# Side-chain substitutions in a nanobody against a Sulfurovum HMA domain

The target is an HMA domain-containing protein from an unclassified Sulfurovum, possibly a single domain of it.

Target sequence: MIQKTVNKTAQGVDIHFTGSVDKTKIFTMVENCSHGKCDCMKEDTKRKIKEMHVEDLGDGEIKIVLTGDIEKQEINEAIQRSKVL

Starting nanobody, numbered sequentially along the chain: QVQLQESGGGLVQAGGSLRLSCAASGNTLDILVEGWYRQAPGKERELVASIGFSGGTDYADSVKGRFTISRDNAKNTVYLQMNSLKPEDTAVYYCAAAVRFPMGVPPDAEEQYQYWGQGTQVTVSS

Predicted starting complex, target first:
Amino acid sequence: MIQKTVNKTAQGVDIHFTGSVDKTKIFTMVENCSHGKCDCMKEDTKRKIKEMHVEDLGDGEIKIVLTGDIEKQEINEAIQRSKVL
Amino acid sequence: QVQLQESGGGLVQAGGSLRLSCAASGNTLDILVEGWYRQAPGKERELVASIGFSGGTDYADSVKGRFTISRDNAKNTVYLQMNSLKPEDTAVYYCAAAVRFPMGVPPDAEEQYQYWGQGTQVTVSS
Repeated sequence: MIQKTVNKTAQGVDIHFTGSVDKTKIFTMVENCSHGKCDCMKEDTKRKIKEMHVEDLGDGEIKIVLTGDIEKQEINEAIQRSKVL
Repeated sequence: QVQLQESGGGLVQAGGSLRLSCAASGNTLDILVEGWYRQAPGKERELVASIGFSGGTDYADSVKGRFTISRDNAKNTVYLQMNSLKPEDTAVYYCAAAVRFPMGVPPDAEEQYQYWGQGTQVTVSS
């Protein structure tokens, strides 16, 4: 089971994944999204993201870090729409 | 922090081959994309090839079919196999790594890469 927690940060939002996380899927999604190929986020949300990165925390924990003027709720909604995550 | 070290450059005759290596050390688990850039004297630095975490590759038009980028994850090393070398391939070749993606930046833009090696000279004689 993959658990997902979205947190507001000083610089934006992060998404914390635990459980049976597929690192390749997460890295591929981040790469595609940075090139405008995200299908789960609204265009307004994408426009507010300045940068993305992934932190591998070890032991099946991975964090996606989003920098920008974005809110926790719009990222939670994007995750709910995502069929990949 | 990521440190990158290039090797494998040198002098080669036109039509020859070289294999460049880029060894990465430090916090390498977060690397999203690795690439090779080159800069000829008096010219702007340009992307030659890139390889993403999933293995997807991209090449400059001038090198397609002659150069191949590959990665050995066990050694944290990226390779650039350069075949059918031409004098216009003469340049300093730089390895680069991206650990974060600025949004809206083209994939071949230098701003995408946060870590750079020192460069290795490739000289192709006619």

Nothing here is measured in a laboratory: every structure and outcome is a computational prediction.

## Gly52Tyr

Gly52Tyr, in CDR2, is predicted to be strongly advantageous. The glycine only grazes Glu31 on a target helix, whereas tyrosine lies against target Glu31 and His35 and hydrogen-bonds to the histidine. Nearby, binder Ser54 gains backbone and side-chain hydrogen bonds to Glu31. The ring appears to fill unused space and settle the loop against the helix. This candidate becomes the parent, the design on which further substitutions are made.

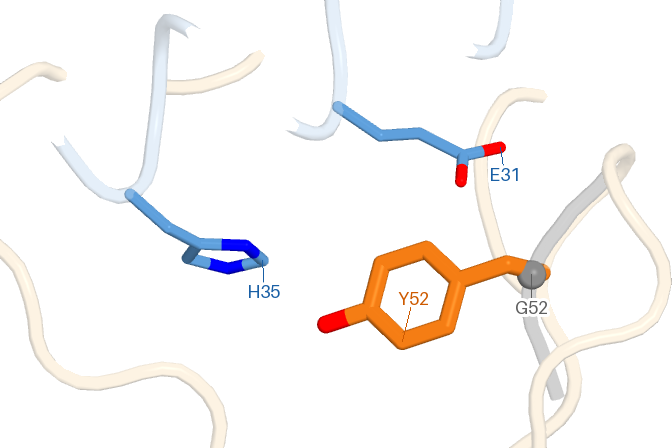
Gly52Tyr beside target Glu31 and His35, with the old side chain in gray, the new one in orange and target residues in blue. Only one of the repeated predictions is pictured each time, with dashes for its possible hydrogen bonds; some don't hold up in repeat predictions, and the text doesn't count them.

## Phe53Tyr

Phe53Tyr, also in CDR2, is predicted to be tolerated, with essentially no change. Both rings rest against target Lys23, Thr24 and Phe27, and the added hydroxyl finds no hydrogen-bond partner. The parent is retained.

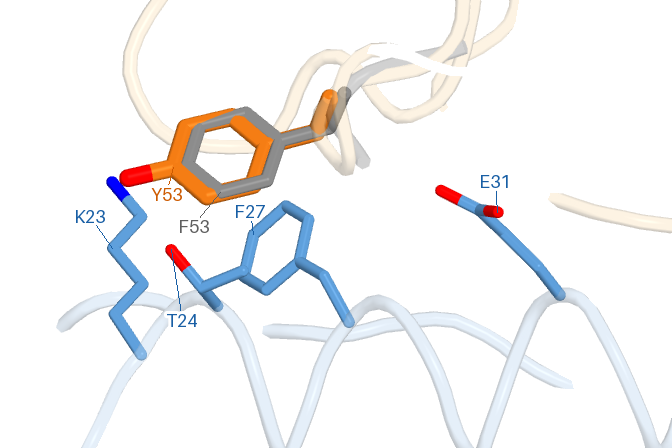
Phe53Tyr with target Lys23, Thr24, Phe27 and Glu31.

## Asp30Thr and Met103Phe

Together, Asp30Thr in CDR1 and Met103Phe in CDR3 are expected to give a much weaker binder. Threonine gives up the aspartate's contact with target Glu55 and its hydrogen bond to the backbone of target Asp56. Phenylalanine keeps the methionine's backbone bond to target Lys50 but shifts its packing, adding target Cys33 and Glu51. Either change could be responsible, and neither is kept.

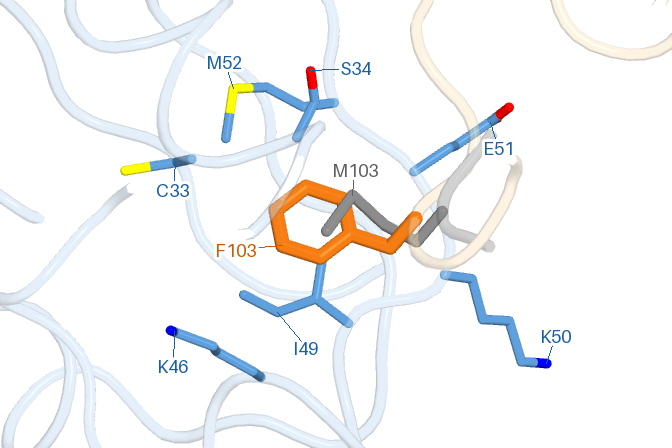
Met103Phe among target Cys33, Ser34 and Ile49 through Met52.

## Asp30Asn

Asp30Asn is predicted to be tolerated, leaving the parent in place. The amide preserves the hydrogen bond to the backbone of target Asp56, although contact with target Glu55 lapses. A negative charge therefore seems unnecessary here.

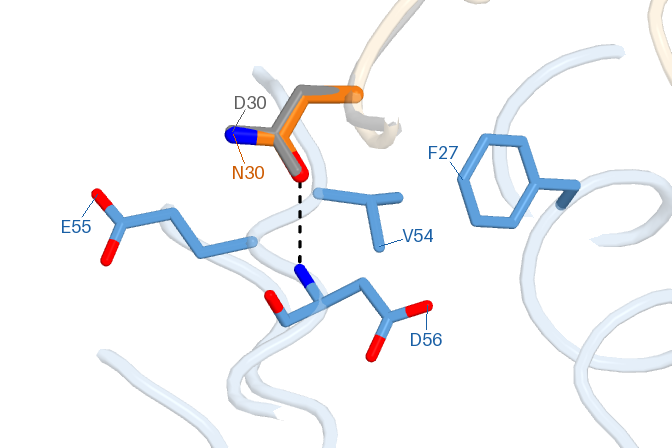
Asp30Asn near target Phe27, Val54, Glu55 and Asp56.

## Ser54Gln

The CDR2 substitution Ser54Gln is predicted to be severely damaging. Serine makes hydrogen bonds to target Glu31, but with glutamine the nanobody cannot be placed reliably on the target. A longer side chain may be unable to reproduce that close-range geometry. Serine stays.

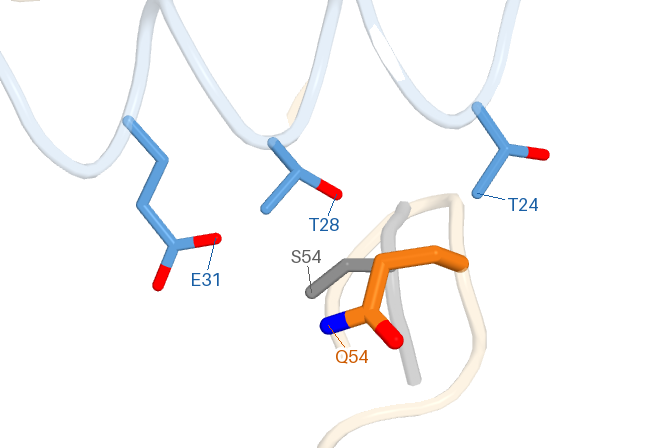
Ser54Gln near target Thr24, Thr28 and Glu31.

## Val99Thr

Val99Thr, in CDR3, is predicted to be neutral. Valine only brushes target His53, and the similarly shaped threonine is just as peripheral, so its added polarity probably matters little. The parent is unchanged.

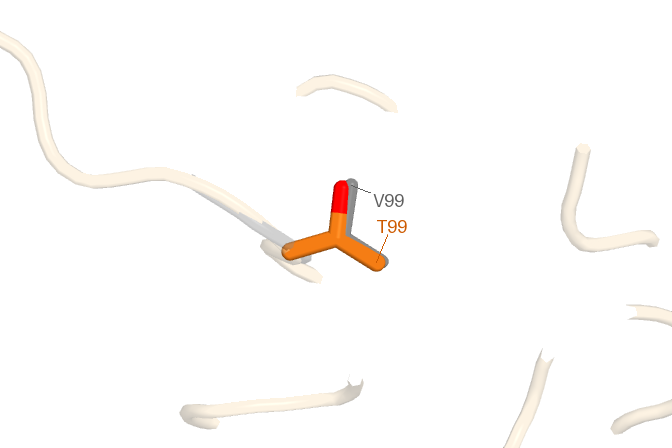
Val99Thr, with no target residue close enough to be drawn.

## Asp30Tyr and Pro107His

A much weaker binder is expected from Asp30Tyr combined with Pro107His in CDR3. Tyrosine still meets target Glu55 but loses the hydrogen bond to target Asp56, and binder Leu29 loses its backbone bond to target Lys23. Histidine touches target His35 as proline does, though it may loosen the loop. The causes cannot be separated, and the pair is discarded.

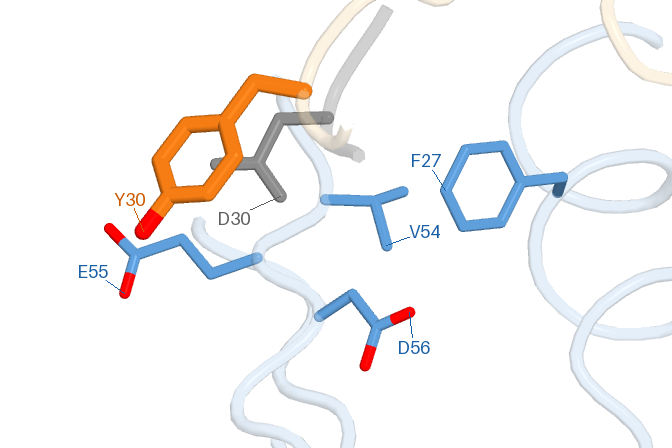
Asp30Tyr near target Phe27, Val54, Glu55 and Asp56.

## Leu29Phe and Arg100Gly

Leu29Phe in CDR1 with Arg100Gly in CDR3 is predicted to be highly damaging, and no dependable complex emerges. In the parent, the leucine contacts target Lys23 and Asp56, while the arginine forms a salt bridge with target Glu51. Glycine cannot supply that charge, but the bulkier ring at 29 may also contribute. Both are dropped.

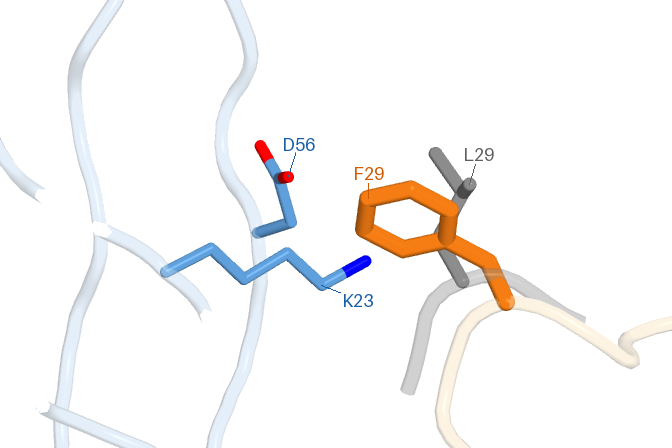
Leu29Phe near target Lys23 and Asp56.

## Arg100Leu

With Arg100Leu alone, the candidate is expected to be a far weaker binder, and its placement is uncertain. Arginine lies along Glu51 and His53 of the target strand and pairs with the glutamate. Leucine offers hydrocarbon but neither the reach nor the charge, suggesting that the salt bridge is an anchor. Arginine remains.

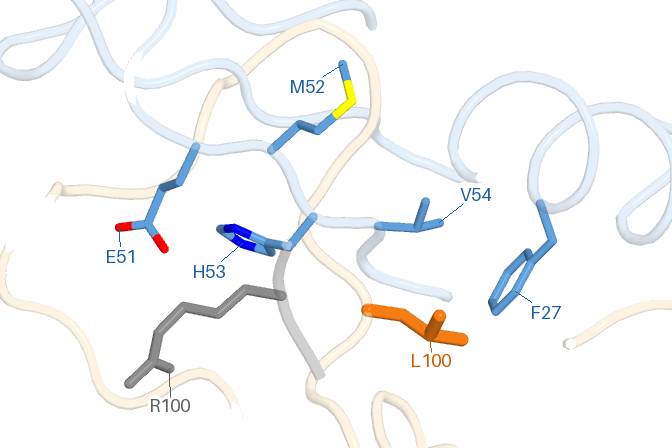
Arg100Leu, laid onto the parent's pose, beside target Phe27 and Glu51 through Val54.

## Phe101Val

Phe101Val, in CDR3, is predicted to be damaging. Phenylalanine bonds backbone to backbone with target Met52 while its ring reaches Val30, Glu31 and Ser34 on the target helix. Valine preserves the backbone bond but no longer reaches Val30 or Glu31. It seems too short to bridge strand and helix as fully, and is not adopted.

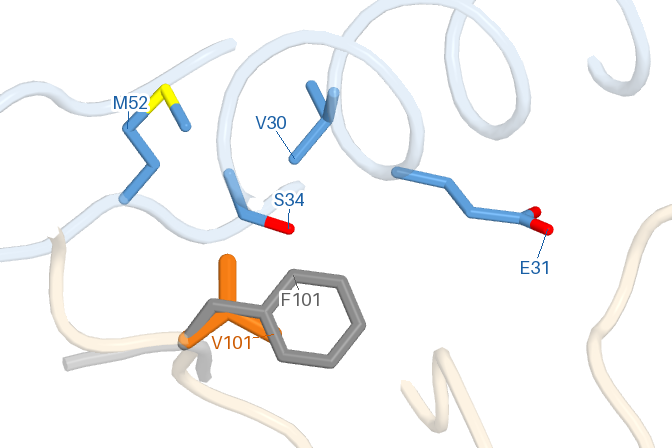
Phe101Val among target Val30, Glu31, Ser34 and Met52.

## Leu32Val

In CDR1, Leu32Val is predicted to be severely damaging. Leucine sits against the ring of target Phe27, and the valine candidate has no trustworthy bound arrangement. A shorter, β-branched side chain plausibly leaves this hydrophobic contact unfilled. The parent keeps leucine.

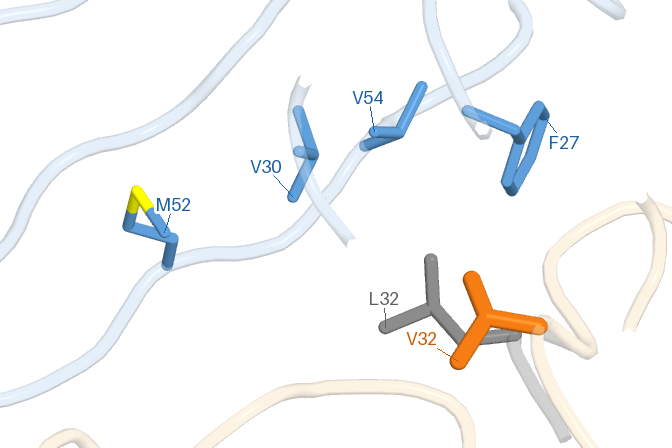
Leu32Val near target Phe27, Val30, Met52 and Val54.

## Tyr52Gly and Ser54Asn

Tyr52Gly with Ser54Asn is expected to give a much weaker binder. Glycine makes no lasting target contact, and asparagine only skims target Thr24 and Thr28, so neither holds target Glu31. A new backbone bond between binder Gly104 and target Ser34 does not compensate. Undoing the earlier tyrosine gain could explain much of the loss, leaving asparagine's share unknown. The candidate is set aside.

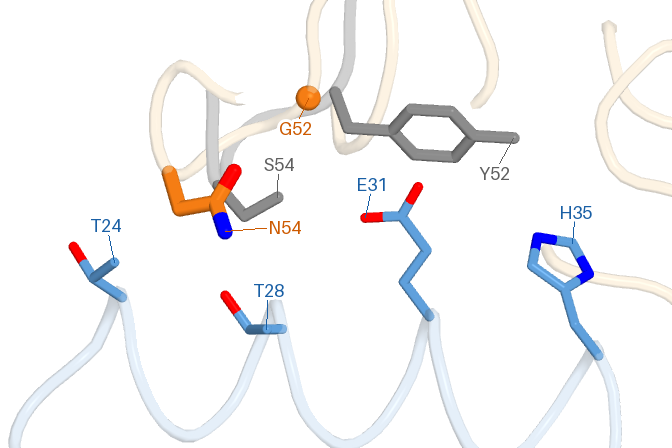
Tyr52Gly and Ser54Asn with target Thr24, Thr28, Glu31 and His35.

## Leu29Arg and Ser54Tyr

Combining Leu29Arg and Ser54Tyr is predicted to be highly damaging, with no reliable binding geometry. Tyrosine may crowd the spot where serine bonds to target Glu31, while arginine brings positive charge near target Lys23. Neither explanation is tested separately, and the parent stands.

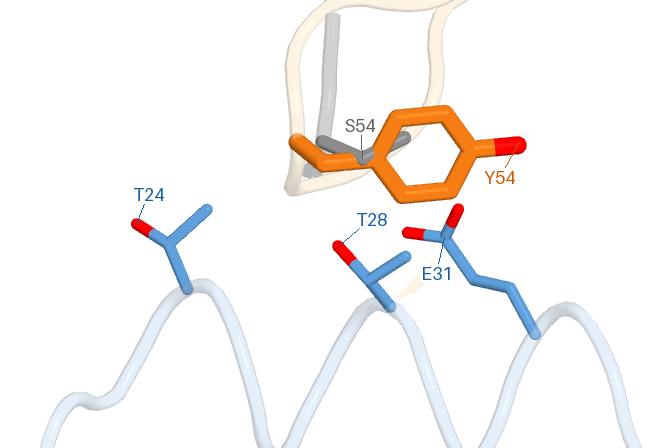
Ser54Tyr, laid onto the parent's pose, near target Thr24, Thr28 and Glu31.

## Asp30Pro and Phe53Tyr

Asp30Pro with Phe53Tyr is expected to make a stronger binder. Proline trades the aspartate's hydrogen bond to target Asp56 for packing against target Phe27. Tyr53 keeps that same ring as a neighbor and gains a backbone bond to target Glu31. Binder Leu29 moves from target Lys23 and Asp56 to His53, and binder Leu32 adds target Val54.

Because Phe53Tyr alone is neutral, the gain probably comes from proline or from the combination, perhaps through a stiffer CDR1 seated on a hydrophobic patch. This candidate is the new parent.

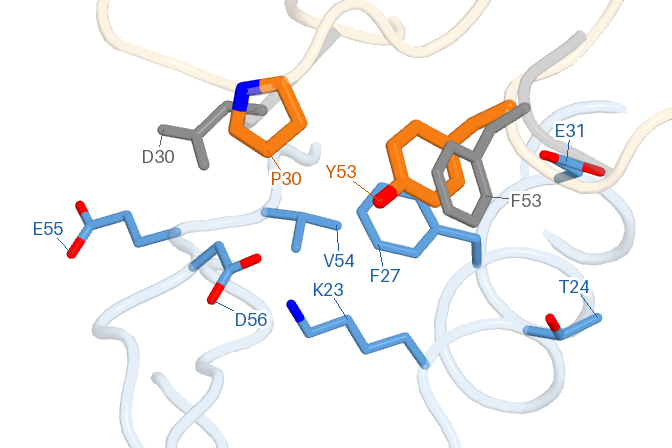
Asp30Pro and Phe53Tyr with target Lys23, Phe27, Glu31, Val54 and Asp56.

## Tyr52Glu

Tyr52Glu is predicted to be severely damaging. It removes the packing and hydrogen bond with target His35 and places a carboxylate close to that of target Glu31. Charge repulsion likely compounds the loss of the ring, so tyrosine is retained.

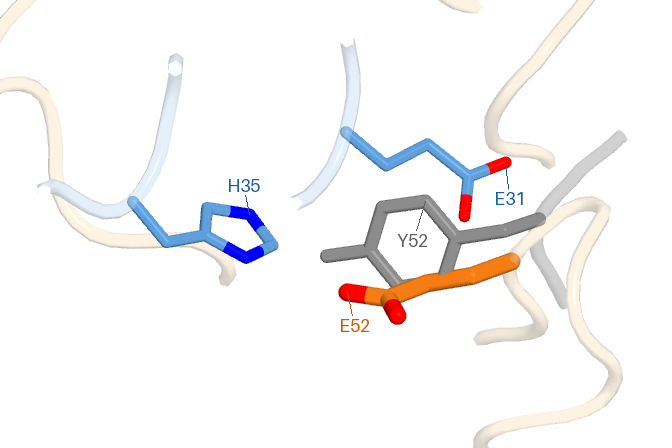
Tyr52Glu beside target Glu31 and His35.

## Leu29Asn and Tyr52Asn

The candidate bearing Leu29Asn and Tyr52Asn is expected to be a weaker binder. Asn29 has only a glancing contact with target His53, where leucine nestles. Asn52 hydrogen-bonds to target Glu31 but misses His35, and binder Tyr53 and Ser54 lose their own bonds to Glu31. One new polar contact apparently cannot replace that network, though position 29 may share the cost. Neither substitution is kept.

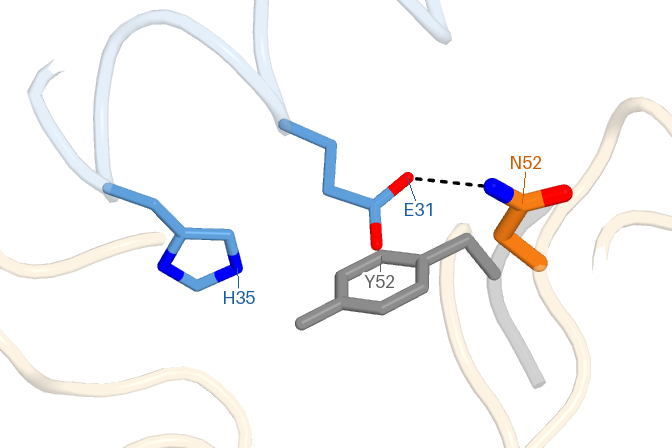
Tyr52Asn beside target Glu31 and His35.

## Pro30Phe

Pro30Phe is predicted to be strongly damaging. The new ring lies against target Glu55 and Asp56 instead of Phe27, and binder Leu29 loses target His53. Hydrophobicity alone is evidently insufficient; proline's compact shape or backbone restraint may be what suits the site. Proline stays.

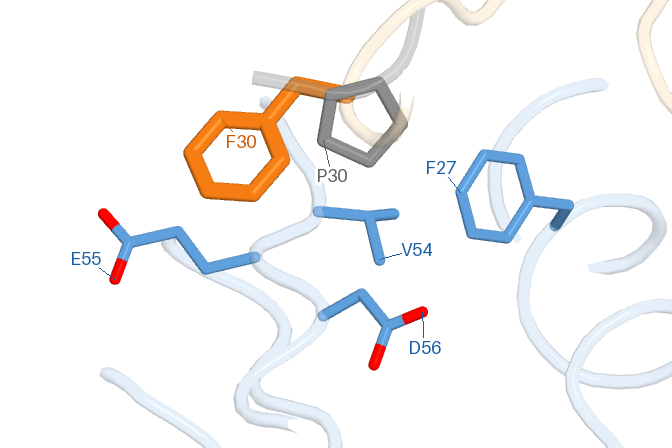
Pro30Phe near target Phe27, Val54, Glu55 and Asp56.

## Pro102Leu

Pro102Leu, in CDR3, is predicted to be advantageous. Proline hardly reaches target Lys50 and Glu51, whereas leucine lies against Glu51, presumably along its aliphatic portion. Binder Pro30 also gains target Val54, and binder Met103 regains target Ser34, suggesting a closer overall fit. The candidate becomes the parent.

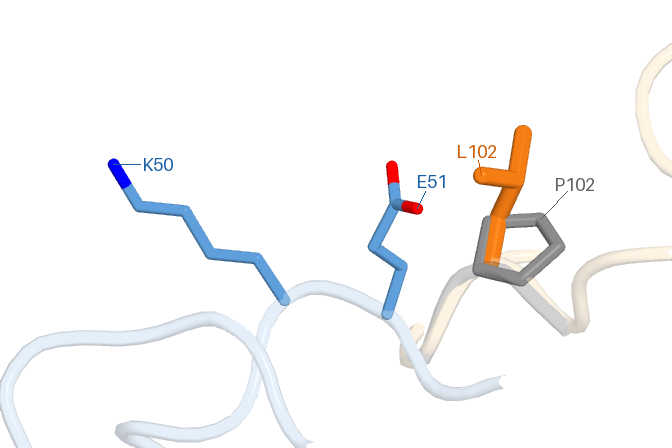
Pro102Leu beside target Lys50 and Glu51.

## Pro30Val and Phe101Ile

Pro30Val with Phe101Ile is expected to yield a far weaker binder. Valine keeps proline's contacts and adds a backbone bond to target Val54. Isoleucine, however, falls short of target Val30 and Glu31, as valine does at 101, and binder Leu32 loses target Phe27. Extra bonding along the strand seems not to offset a poorer hold on the helix, although neither substitution is isolated. Both are dropped.

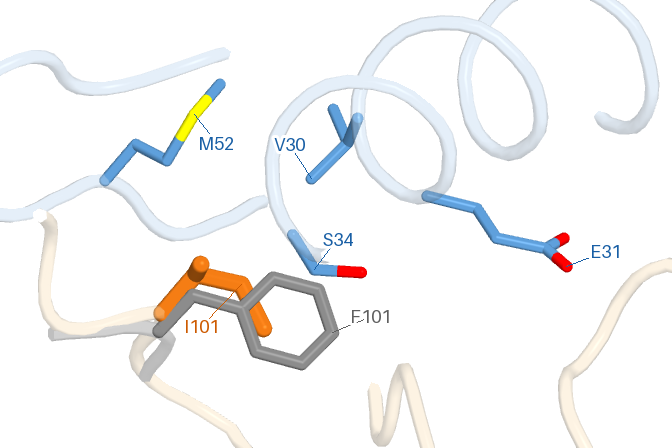
Phe101Ile among target Val30, Glu31, Ser34 and Met52.

## The resulting design

The best design carries Asp30Pro, Gly52Tyr, Phe53Tyr and Pro102Leu. Its interface is modelled with confidence, and it is expected to be a much stronger binder than the starting nanobody.

Final sequence: QVQLQESGGGLVQAGGSLRLSCAASGNTLPILVEGWYRQAPGKERELVASIYYSGGTDYADSVKGRFTISRDNAKNTVYLQMNSLKPEDTAVYYCAAAVRFLMGVPPDAEEQYQYWGQGTQVTVSS

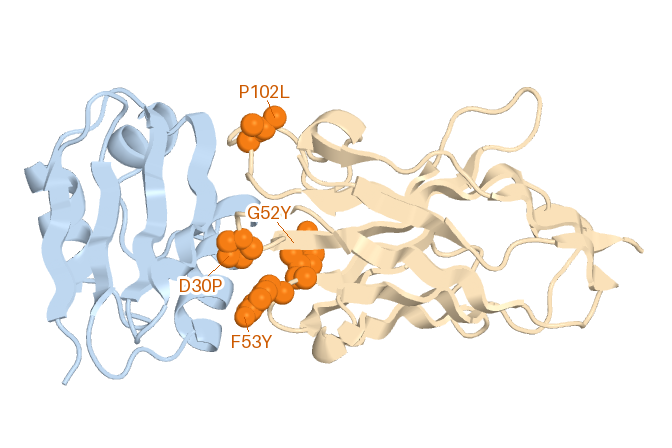
The whole final complex, with the target in pale blue, the binder in pale orange and the side chains that differ from the start as orange spheres.

## What this target asks of a binder

The predictions favor a binder that grips the target's helix and strand together. On the helix, they favor tyrosine at binder position 52, spanning target Glu31 and His35, and a small serine at 54 to hydrogen-bond with Glu31. Target Phe27 is best covered by leucine at 32, proline at 30 and an aromatic ring at 53.

Along the strand, they favor arginine at binder position 100 to pair with target Glu51, with leucine at 102 against the same residue. Binder Phe101 and Met103 make backbone bonds to target Met52 and Lys50 while their side chains reach the helix, although methionine is never replaced on its own.

The predictions argue against negative charge at binder position 52, a longer side chain at 54, a bulky ring at 30, loss of the arginine at 100, and smaller β-branched residues at 32 or 101.